Reshaping a nanobody against an ATP-binding protein

The target is an ATP-binding protein, or possibly one domain of it. Its site combines helical surface with an acidic loop.

Target sequence: MAERAAPVERQFGDMRVPVLVVTAGLPGSGKSTIAGIVAARLGAAVISVDPIEAAILRAGIDDDQPTGLAAYLVAETMSEHVLLAGHSVIVDAVNAVEPARLQWKALAERCGVKLRVIETVCSDEELHGERLSHRTGVIAAYAVEQSIEDYAEWTGSCASLPRVTLDTSRPLGENVNAAHAFLEG

Starting nanobody: QVQLVESGGGLVQAGGSLRLSCAASGRVDSLMVQGWFRQAPGKEREIVGAIELFLGRTYYADSVRGRVTISRDYAQNTVYLQMNSLKPEDTAVYYCAAATSSAGPRLYRAENYDYWGQGTQVTVSS

The two are predicted to dock like this:
């Protein structure tokens, strides 16, 4: 009978051990662009927190509820399922502070996979401001209002997390090459 | 059962800066939001700003936007209020507050906070 019903598993059965990749960085810093490109190369699922929060809001849950926390918890649950099924995943999220960052360390440990953090920054303030204005228009389709984030330094328990920092004001090809080299190490 | 202790208040000249600290102890893992309020003589207590603790989202009253920054040291369970370009009208007792309910990012009402510090005086002279 049709062997083609199983080929997807055979294609991935020759692949490397799954990895948990998470982004970090302020809105407008280029996280989603980098996540999409890396996912295509890894064959990884992308789980973006902002659309999850937007769906929670669209379901009629008021934004005065912990919708951000709920979105991170849903993303964690989905990521665990993907990882335990043997597939890599990229979580696209801001990860501004220690509790959010340590969530993914705990998940990676629980699943027995490596964690890799791809942090993005945009050092060109004018470009960053333009990206924020454009994203606000595009993000309105998700019905999610972005607030000011307390984006913390990578210290304490977070300092040892494997992380690369990409400046998205630099050429995309340069950042993509750095991300791939980081993930292969 | 959470205790909040403010520090860092004092006398400062107009145009100056001051950093307030709020150390939390007790069942701090139950906290979802910490905020800063202030009360000037003869006025009602008003929000200065707040931070949602899991994601680090911050919110500020319009009267202080651009002049204050809230940050958190998760290792020490301490929230900071950095105030710059201080004006005489910023003179008030500043209170740290915390809540176990995450009633969203715009938690401007004092009635939504479960725990309060004793306050620290900030006096801005001209």
């Amino acid at each position: 009978m049709a062997e083609r019903a199983a080929p997807v598993e055979r294609q991935f059965g020759d692949m490397r051990v799954p990895v948990l990749v998470v982004t970090a960085g302020l809105p407008g810093s280029g996280k989603s662009t980098i996540a999409g490109i890396v996912a295509a190369r890894l064959g990884a699922a992308v789980i973006s927190v902002d659309p999850i929060e937007a769906a929670i809001l669209r379901a009629g849950i008021d934004d005065d509820q912990p919708t951000g926390l709920a979105a991170y918890l849903v993303a964690e649950t989905m990521s665990e399922h993907v990882l335990l099924a043997g597939h890599s995943v990229i979580v696209d999220a801001v990860n501004a502070v220690e509790p959010a960052r340590l969530q993914w360390k705990a998940l990676a440990e629980r699943c027995g996979v490596k964690l890799r953090v791809i942090e993005t920054v945009c050092s060109d303030e004018e470009l960053h401001g333009e990206r924020l204005s454009h994203r606000t228009g595009v993000i309105a389709a998700y019905a999610v209002e972005q607030s000011i984030e307390d984006y913390a330094e990578w210290t304490g328990s977070c300092a040892s997390l494997p992380r690369v920092t990409l400046d998205t004001s630099r050429p995309l090809g340069e950042n993509v090459n750095a991300a791939h080299a980081f993930l292969e190490g | 059962q959470v205790q909040l202790v403010e520090s860092g208040g004092g006398l400062v000249q107009a145009g100056g800066s001051l950093r307030l600290s709020c150390a939390a102890s007790g069942r701090v893992d139950s906290l979802m939001v910490q905020g800063w309020f202030r009360q000037a003589p003869g006025k009602e207590r008003e929000i200065v700003g707040a931070i949602e603790l899991f994601l680090g989202r911050t919110y500020y009253a319009d009267s202080v936007r651009g002049r204050v920054t809230i940050s958190r040291d998760y290792a020490q369970n301490t929230v900071y209020l950095q105030m710059n370009s201080l004006k005489p009208e910023d003179t008030a007792v500043y209170y740290c507050a915390a809540a176990t309910s995450s009633a969203g990012p715009r938690l401007y009402r004092a009635e939504n906070y479960d725990y309060w510090g004793q306050g620290t005086q900030v006096t801005v002279s001209s």

Each chain is numbered sequentially, without an antibody numbering scheme. Structures and binding outcomes alike are computed, and nothing here has been measured.

At the start, the binder's CDR2 loop lays F54 and L55 on a largely nonpolar target patch that includes G68, L69, Y72, P99 and A100, while its R57 forms a salt bridge with target E53. The binder's framework Y74 rests on target V97, E98 and P99, and its CDR3 residue S102 meets target P66. Every change below is in the binder, and each variant is compared with the incumbent, the best design so far.

The first variant is L107I, in CDR3, and predicted affinity rises. The leucine has no steady contact, whereas the isoleucine lies against target D64 and forms a backbone-to-backbone hydrogen bond with it. The pose shifts, and binder R106 gains salt bridges to target D62 and D64. The β-branched side chain may favor a backbone shape that suits this acidic loop. L107I is kept.

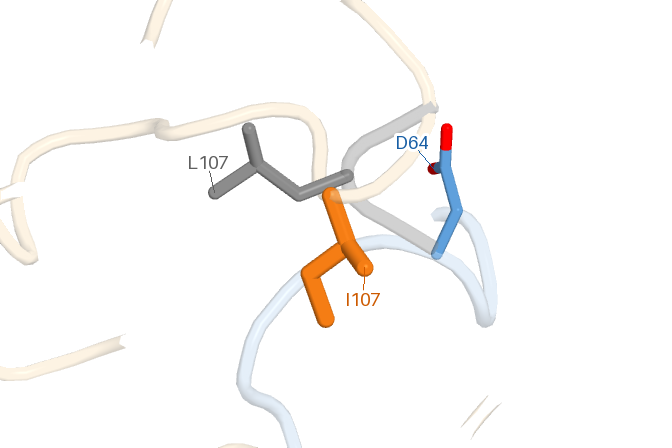
L107I near target D64, with the old binder laid onto the new pose; the old side chain is gray, the new one orange and target residues blue. Dashes in these pictures mark polar contacts in a single prediction; some don't hold up in repeat predictions, and the text doesn't count them.

With P105L+Y108S, also in CDR3, predicted affinity rises again. Proline 105 sits against target P66, while the leucine only grazes target residues 64 to 66. At 108, a ring resting on target D64 gives way to a small hydroxyl that hydrogen-bonds to it, a natural pairing for a carboxylate. The two contributions cannot be separated, and both changes carry forward.

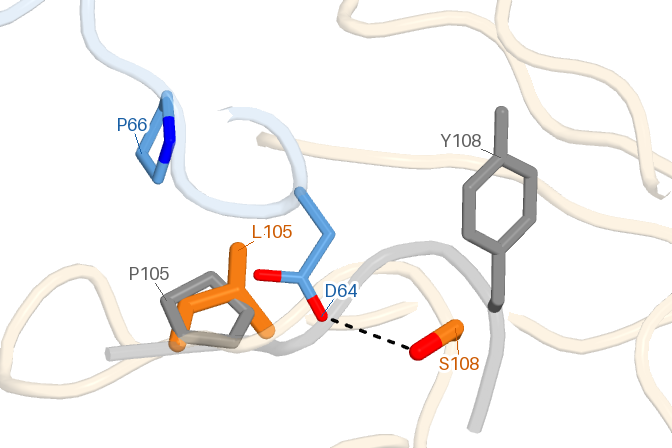
P105L+Y108S with target D64 and P66.

L105F raises predicted affinity and joins the incumbent. Phenylalanine brushes the same target residues as leucine, and binder S108 loses its hydrogen bond to target D64, so the contacts do not explain the gain.

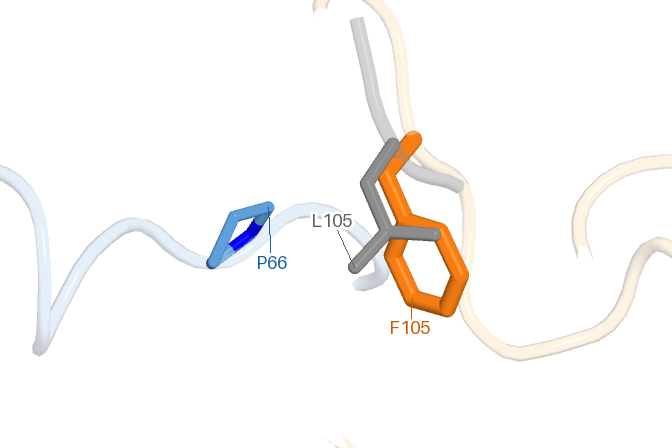
L105F beside target P66.

In CDR2, F54L+L55T leaves predicted affinity about level. L54 keeps most of the phenylalanine's contacts, including a backbone hydrogen bond with target A100. T55 still meets target Y72 but no longer G68. Binder E52 gains contacts with target P66 and G68, while binder R106 loses its bonds to target D64 and Q65, perhaps an even trade. The incumbent stands.

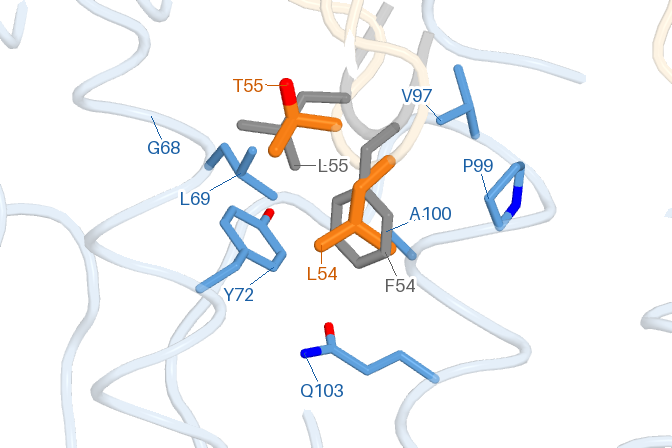
F54L+L55T among target G68, L69, Y72, P99 and A100.

For L55T alone, predicted affinity also holds steady. The same target G68 contact and binder R106 bonds disappear, while binder I107 and S108 gain hydrogen bonds to target D64. Position 55 apparently tolerates a smaller side chain, and comparison with the previous variant suggests that F54L is roughly neutral there. The change is not kept.

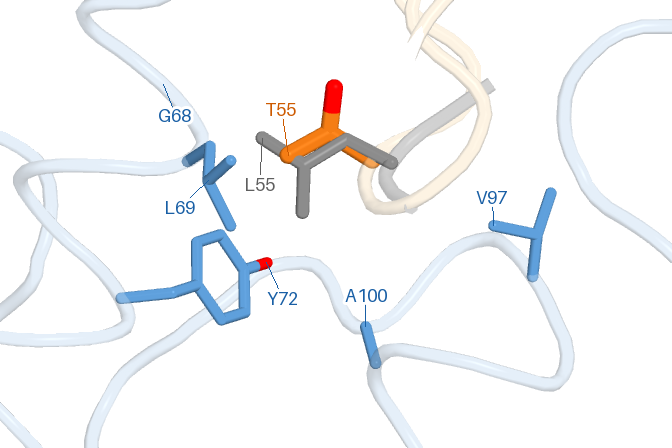
L55T near target G68 and Y72.

Predicted affinity rises with L55I+S101P, which becomes the incumbent. Isoleucine covers target G68 and Y72 just as leucine does, and CDR3 position 101 has no steady contact before or after. A closer fit at 55 or a loop stiffened by proline could be responsible, but the contacts do not decide.

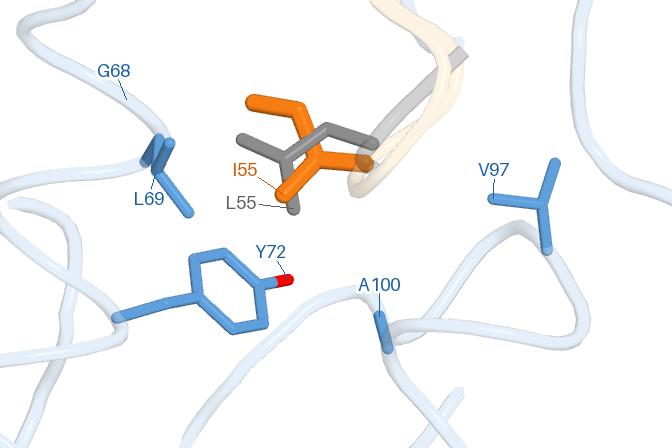
L55I near target G68 and Y72.

V28T+F54L+T58R+F105L spans all three CDRs, and predicted affinity rises. Position 28 stays out of steady contact, and 105 still only skims the target loop. L54 gives up target Y72 but holds L69, P99, A100 and Q103. R58 retains the threonine's backbone hydrogen bond to target Q146, leans on that residue and adds salt bridges to target E149 and D150. Binder E52, R57 and Y59 also pick up target L69, A143 and D63, respectively. A long cation reaching two carboxylates is an appealing explanation, though no change is isolated. All four are kept.

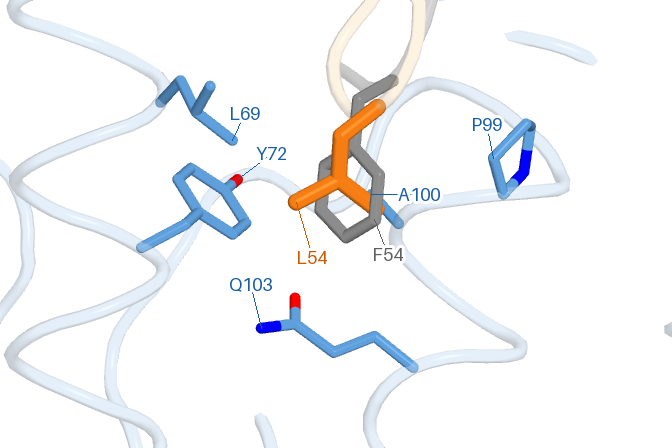
F54L with target L69, Y72, P99, A100 and Q103.

Under R58H+Y59E, in CDR2, predicted affinity falls. Histidine hydrogen-bonds to target D150 but makes neither of the arginine's salt bridges. At 59, a tyrosine resting on target D63 becomes a glutamate that touches target Y142 and puts negative charge close to target D64. Either lost attraction or new repulsion could hurt on so acidic a surface. The incumbent remains.

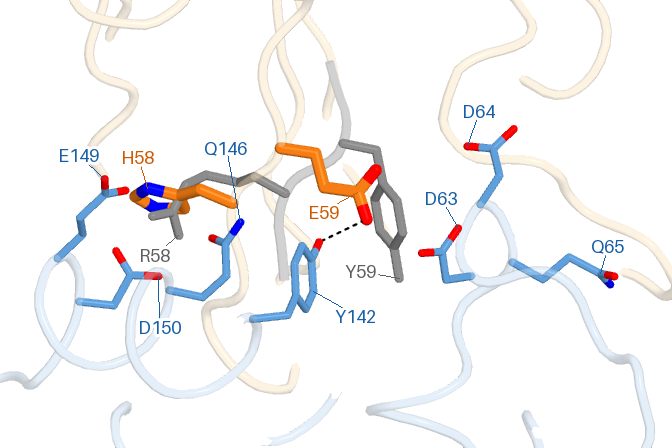
R58H+Y59E with target D63, D64, Y142, E149 and D150.

L54G+L105F lowers predicted affinity and is set aside. Glycine keeps the backbone hydrogen bond with target A100 but loses all the leucine's packing. F105, in place of a glancing leucine, meets target P66 and bonds through its backbone to target Q65. Since L105F helps in an earlier background, the emptied space at 54 is the likelier cause.

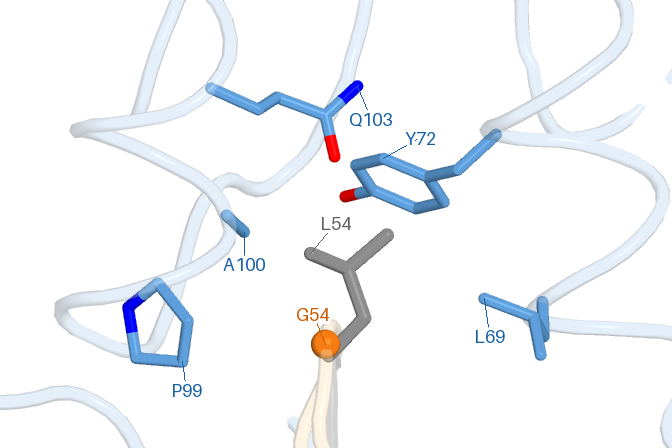
L54G with target L69, P99, A100 and Q103.

Next comes E52M, in CDR2, and predicted affinity falls. Methionine keeps the glutamate's contact with target L69 and adds target P66. The extra nonpolar contact looks favorable, so it does not account for the result. E52 stays.

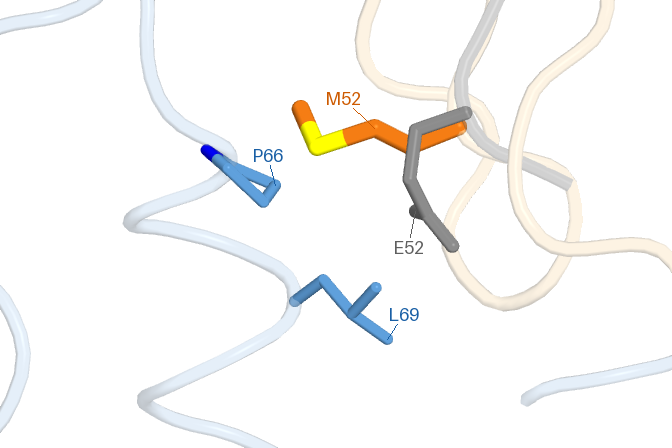
E52M near target P66 and L69.

Predicted affinity falls with R58T+S108P too. Threonine scarcely reaches target Q146 and D150, and the salt bridges vanish. Proline lies against target D64 but has neither the backbone NH nor the hydroxyl with which serine can donate hydrogen bonds. Both changes remove partners for target carboxylates, so either may contribute, and neither is kept.

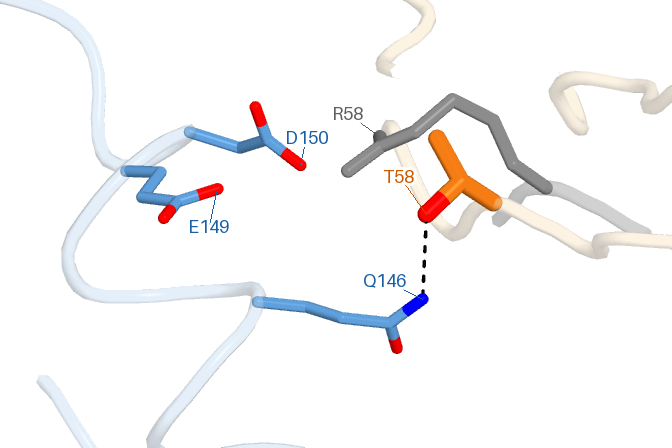
R58T with target Q146, E149 and D150.

R57Q+I107L brings a fall in predicted affinity. Glutamine exchanges the salt bridge to target E53 and the contact with A143 for packing on target P66 and hydrogen bonds to T67 and G68. L107 still holds target D64 but lets go of Q65 and P66. Binder R58 also loses its bridge to target E149. Neutral hydrogen bonds may not repay the lost charge pairs, although the change at 107 could matter as well. The incumbent is unchanged.

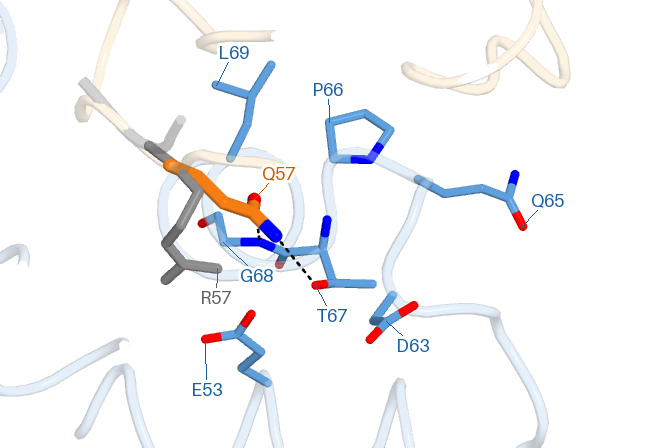
R57Q with target E53, P66, T67 and G68.

With Y59W, predicted affinity falls. The larger ring meets target D64 instead of D63, while binder I107 loses target Q65 and binder S108 loses its backbone bond to target D64. Tryptophan may crowd the place where CDR3 grips the loop. Y59 is retained.

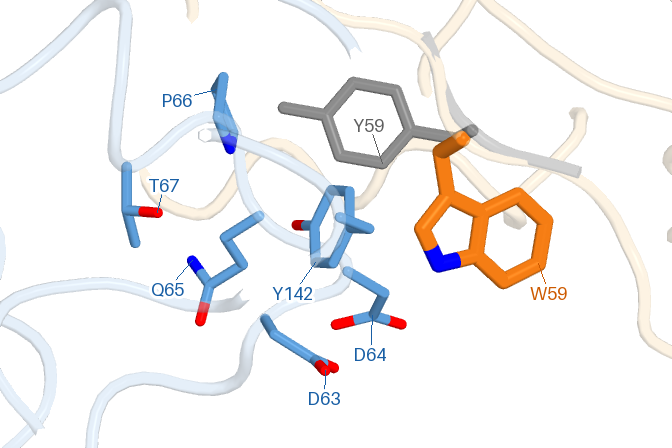
Y59W beside target D63 and D64.

I55F makes predicted affinity fall sharply and is rejected. The ring touches target Y72 but not G68. Threonine loses that same contact at no evident cost, so bulk is the more plausible trouble. Consistent with this, the neighboring binder L54 loses its backbone bond with target A100 and its contact with Q103.

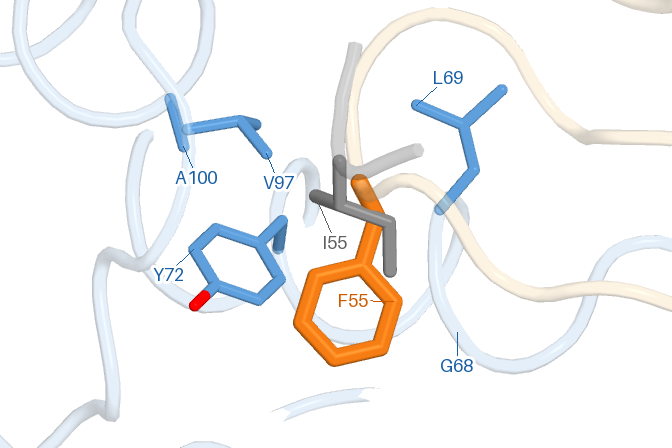
I55F near target G68, Y72 and A100.

For E52T+Y59L+G104S+L105Y, predicted affinity falls. In CDR2, the smaller T52 and L59 only graze target L69 and D63, on which their predecessors rest. In CDR3, S104 loses the glycine's faint touch on target Q65, while Y105 gains firmer contact with target P66. A generally looser fit may be the cause, but no single change can be blamed, and none is kept.

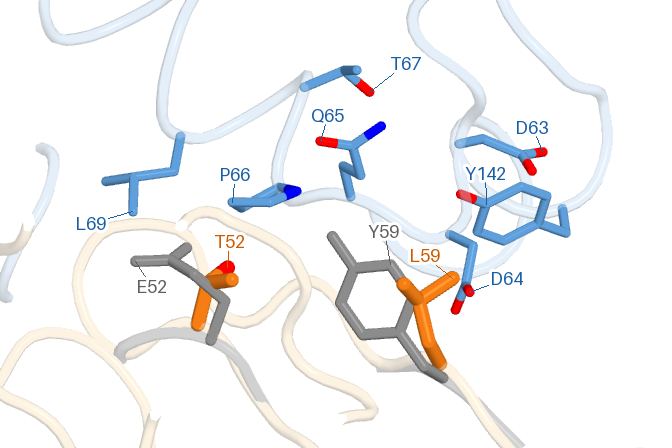
Y59L and E52T with target D63, D64, P66 and L69.

R57I produces a steep fall in predicted affinity. Isoleucine settles on target G68 and Y72, abandoning the salt bridge to target E53 and the contact with A143. Its neighbors rearrange: binder I55 loses target G68, and binder R58 loses its backbone bond to target Q146. As with glutamine here, the likely lesson is that new contacts cannot replace the charge pair. R57 stays.

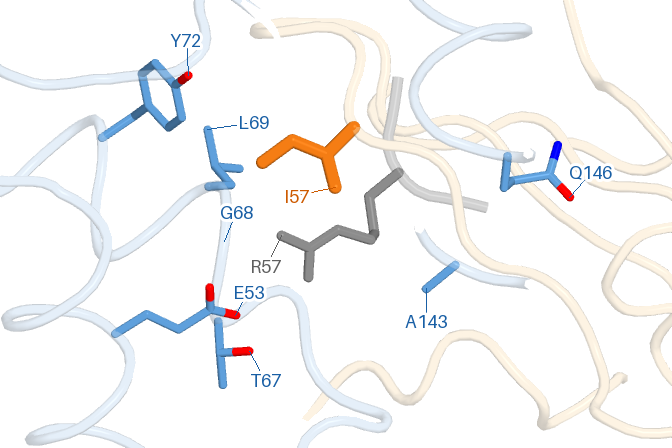
R57I with target E53, G68, Y72 and A143.

The best design is therefore the incumbent formed by V28T+F54L+T58R+F105L. Relative to the start it carries V28T+F54L+L55I+T58R+S101P+P105L+L107I+Y108S. Its predicted affinity is far higher, and its interface is modelled with confidence.

Final nanobody: QVQLVESGGGLVQAGGSLRLSCAASGRTDSLMVQGWFRQAPGKEREIVGAIELLIGRRYYADSVRGRVTISRDYAQNTVYLQMNSLKPEDTAVYYCAAATPSAGLRISRAENYDYWGQGTQVTVSS

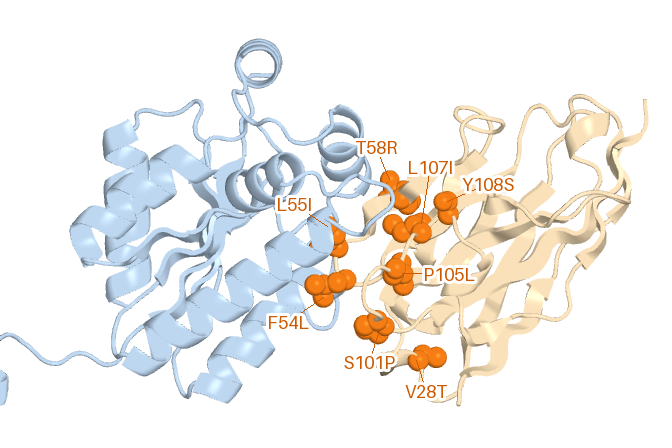
The final complex, with the target pale blue, the binder pale orange and side chains that differ from the start as orange spheres.

Against this target, the predictions favor a nonpolar center flanked by partners for acidic residues. The target patch around L69, Y72, P99 and A100 suits leucine or phenylalanine at binder position 54 and a compact side chain such as isoleucine at 55, with binder M32 and Y74 adding nearby packing. Target E53 calls for arginine at binder 57, and target E149 and D150 appear to suit another at 58. The target's D62 to P66 loop is best met by binder R106, a β-branched I107 and a hydrogen-bond donor such as S108. Binder E52 and Y59 fare better than the replacements tried. The predictions most clearly disfavor a bulky ring at 55 and a nonpolar residue at 57. They also discourage tryptophan at 59 and, on evidence from paired changes, glycine at 54, proline at 108 and negative charge near target D64.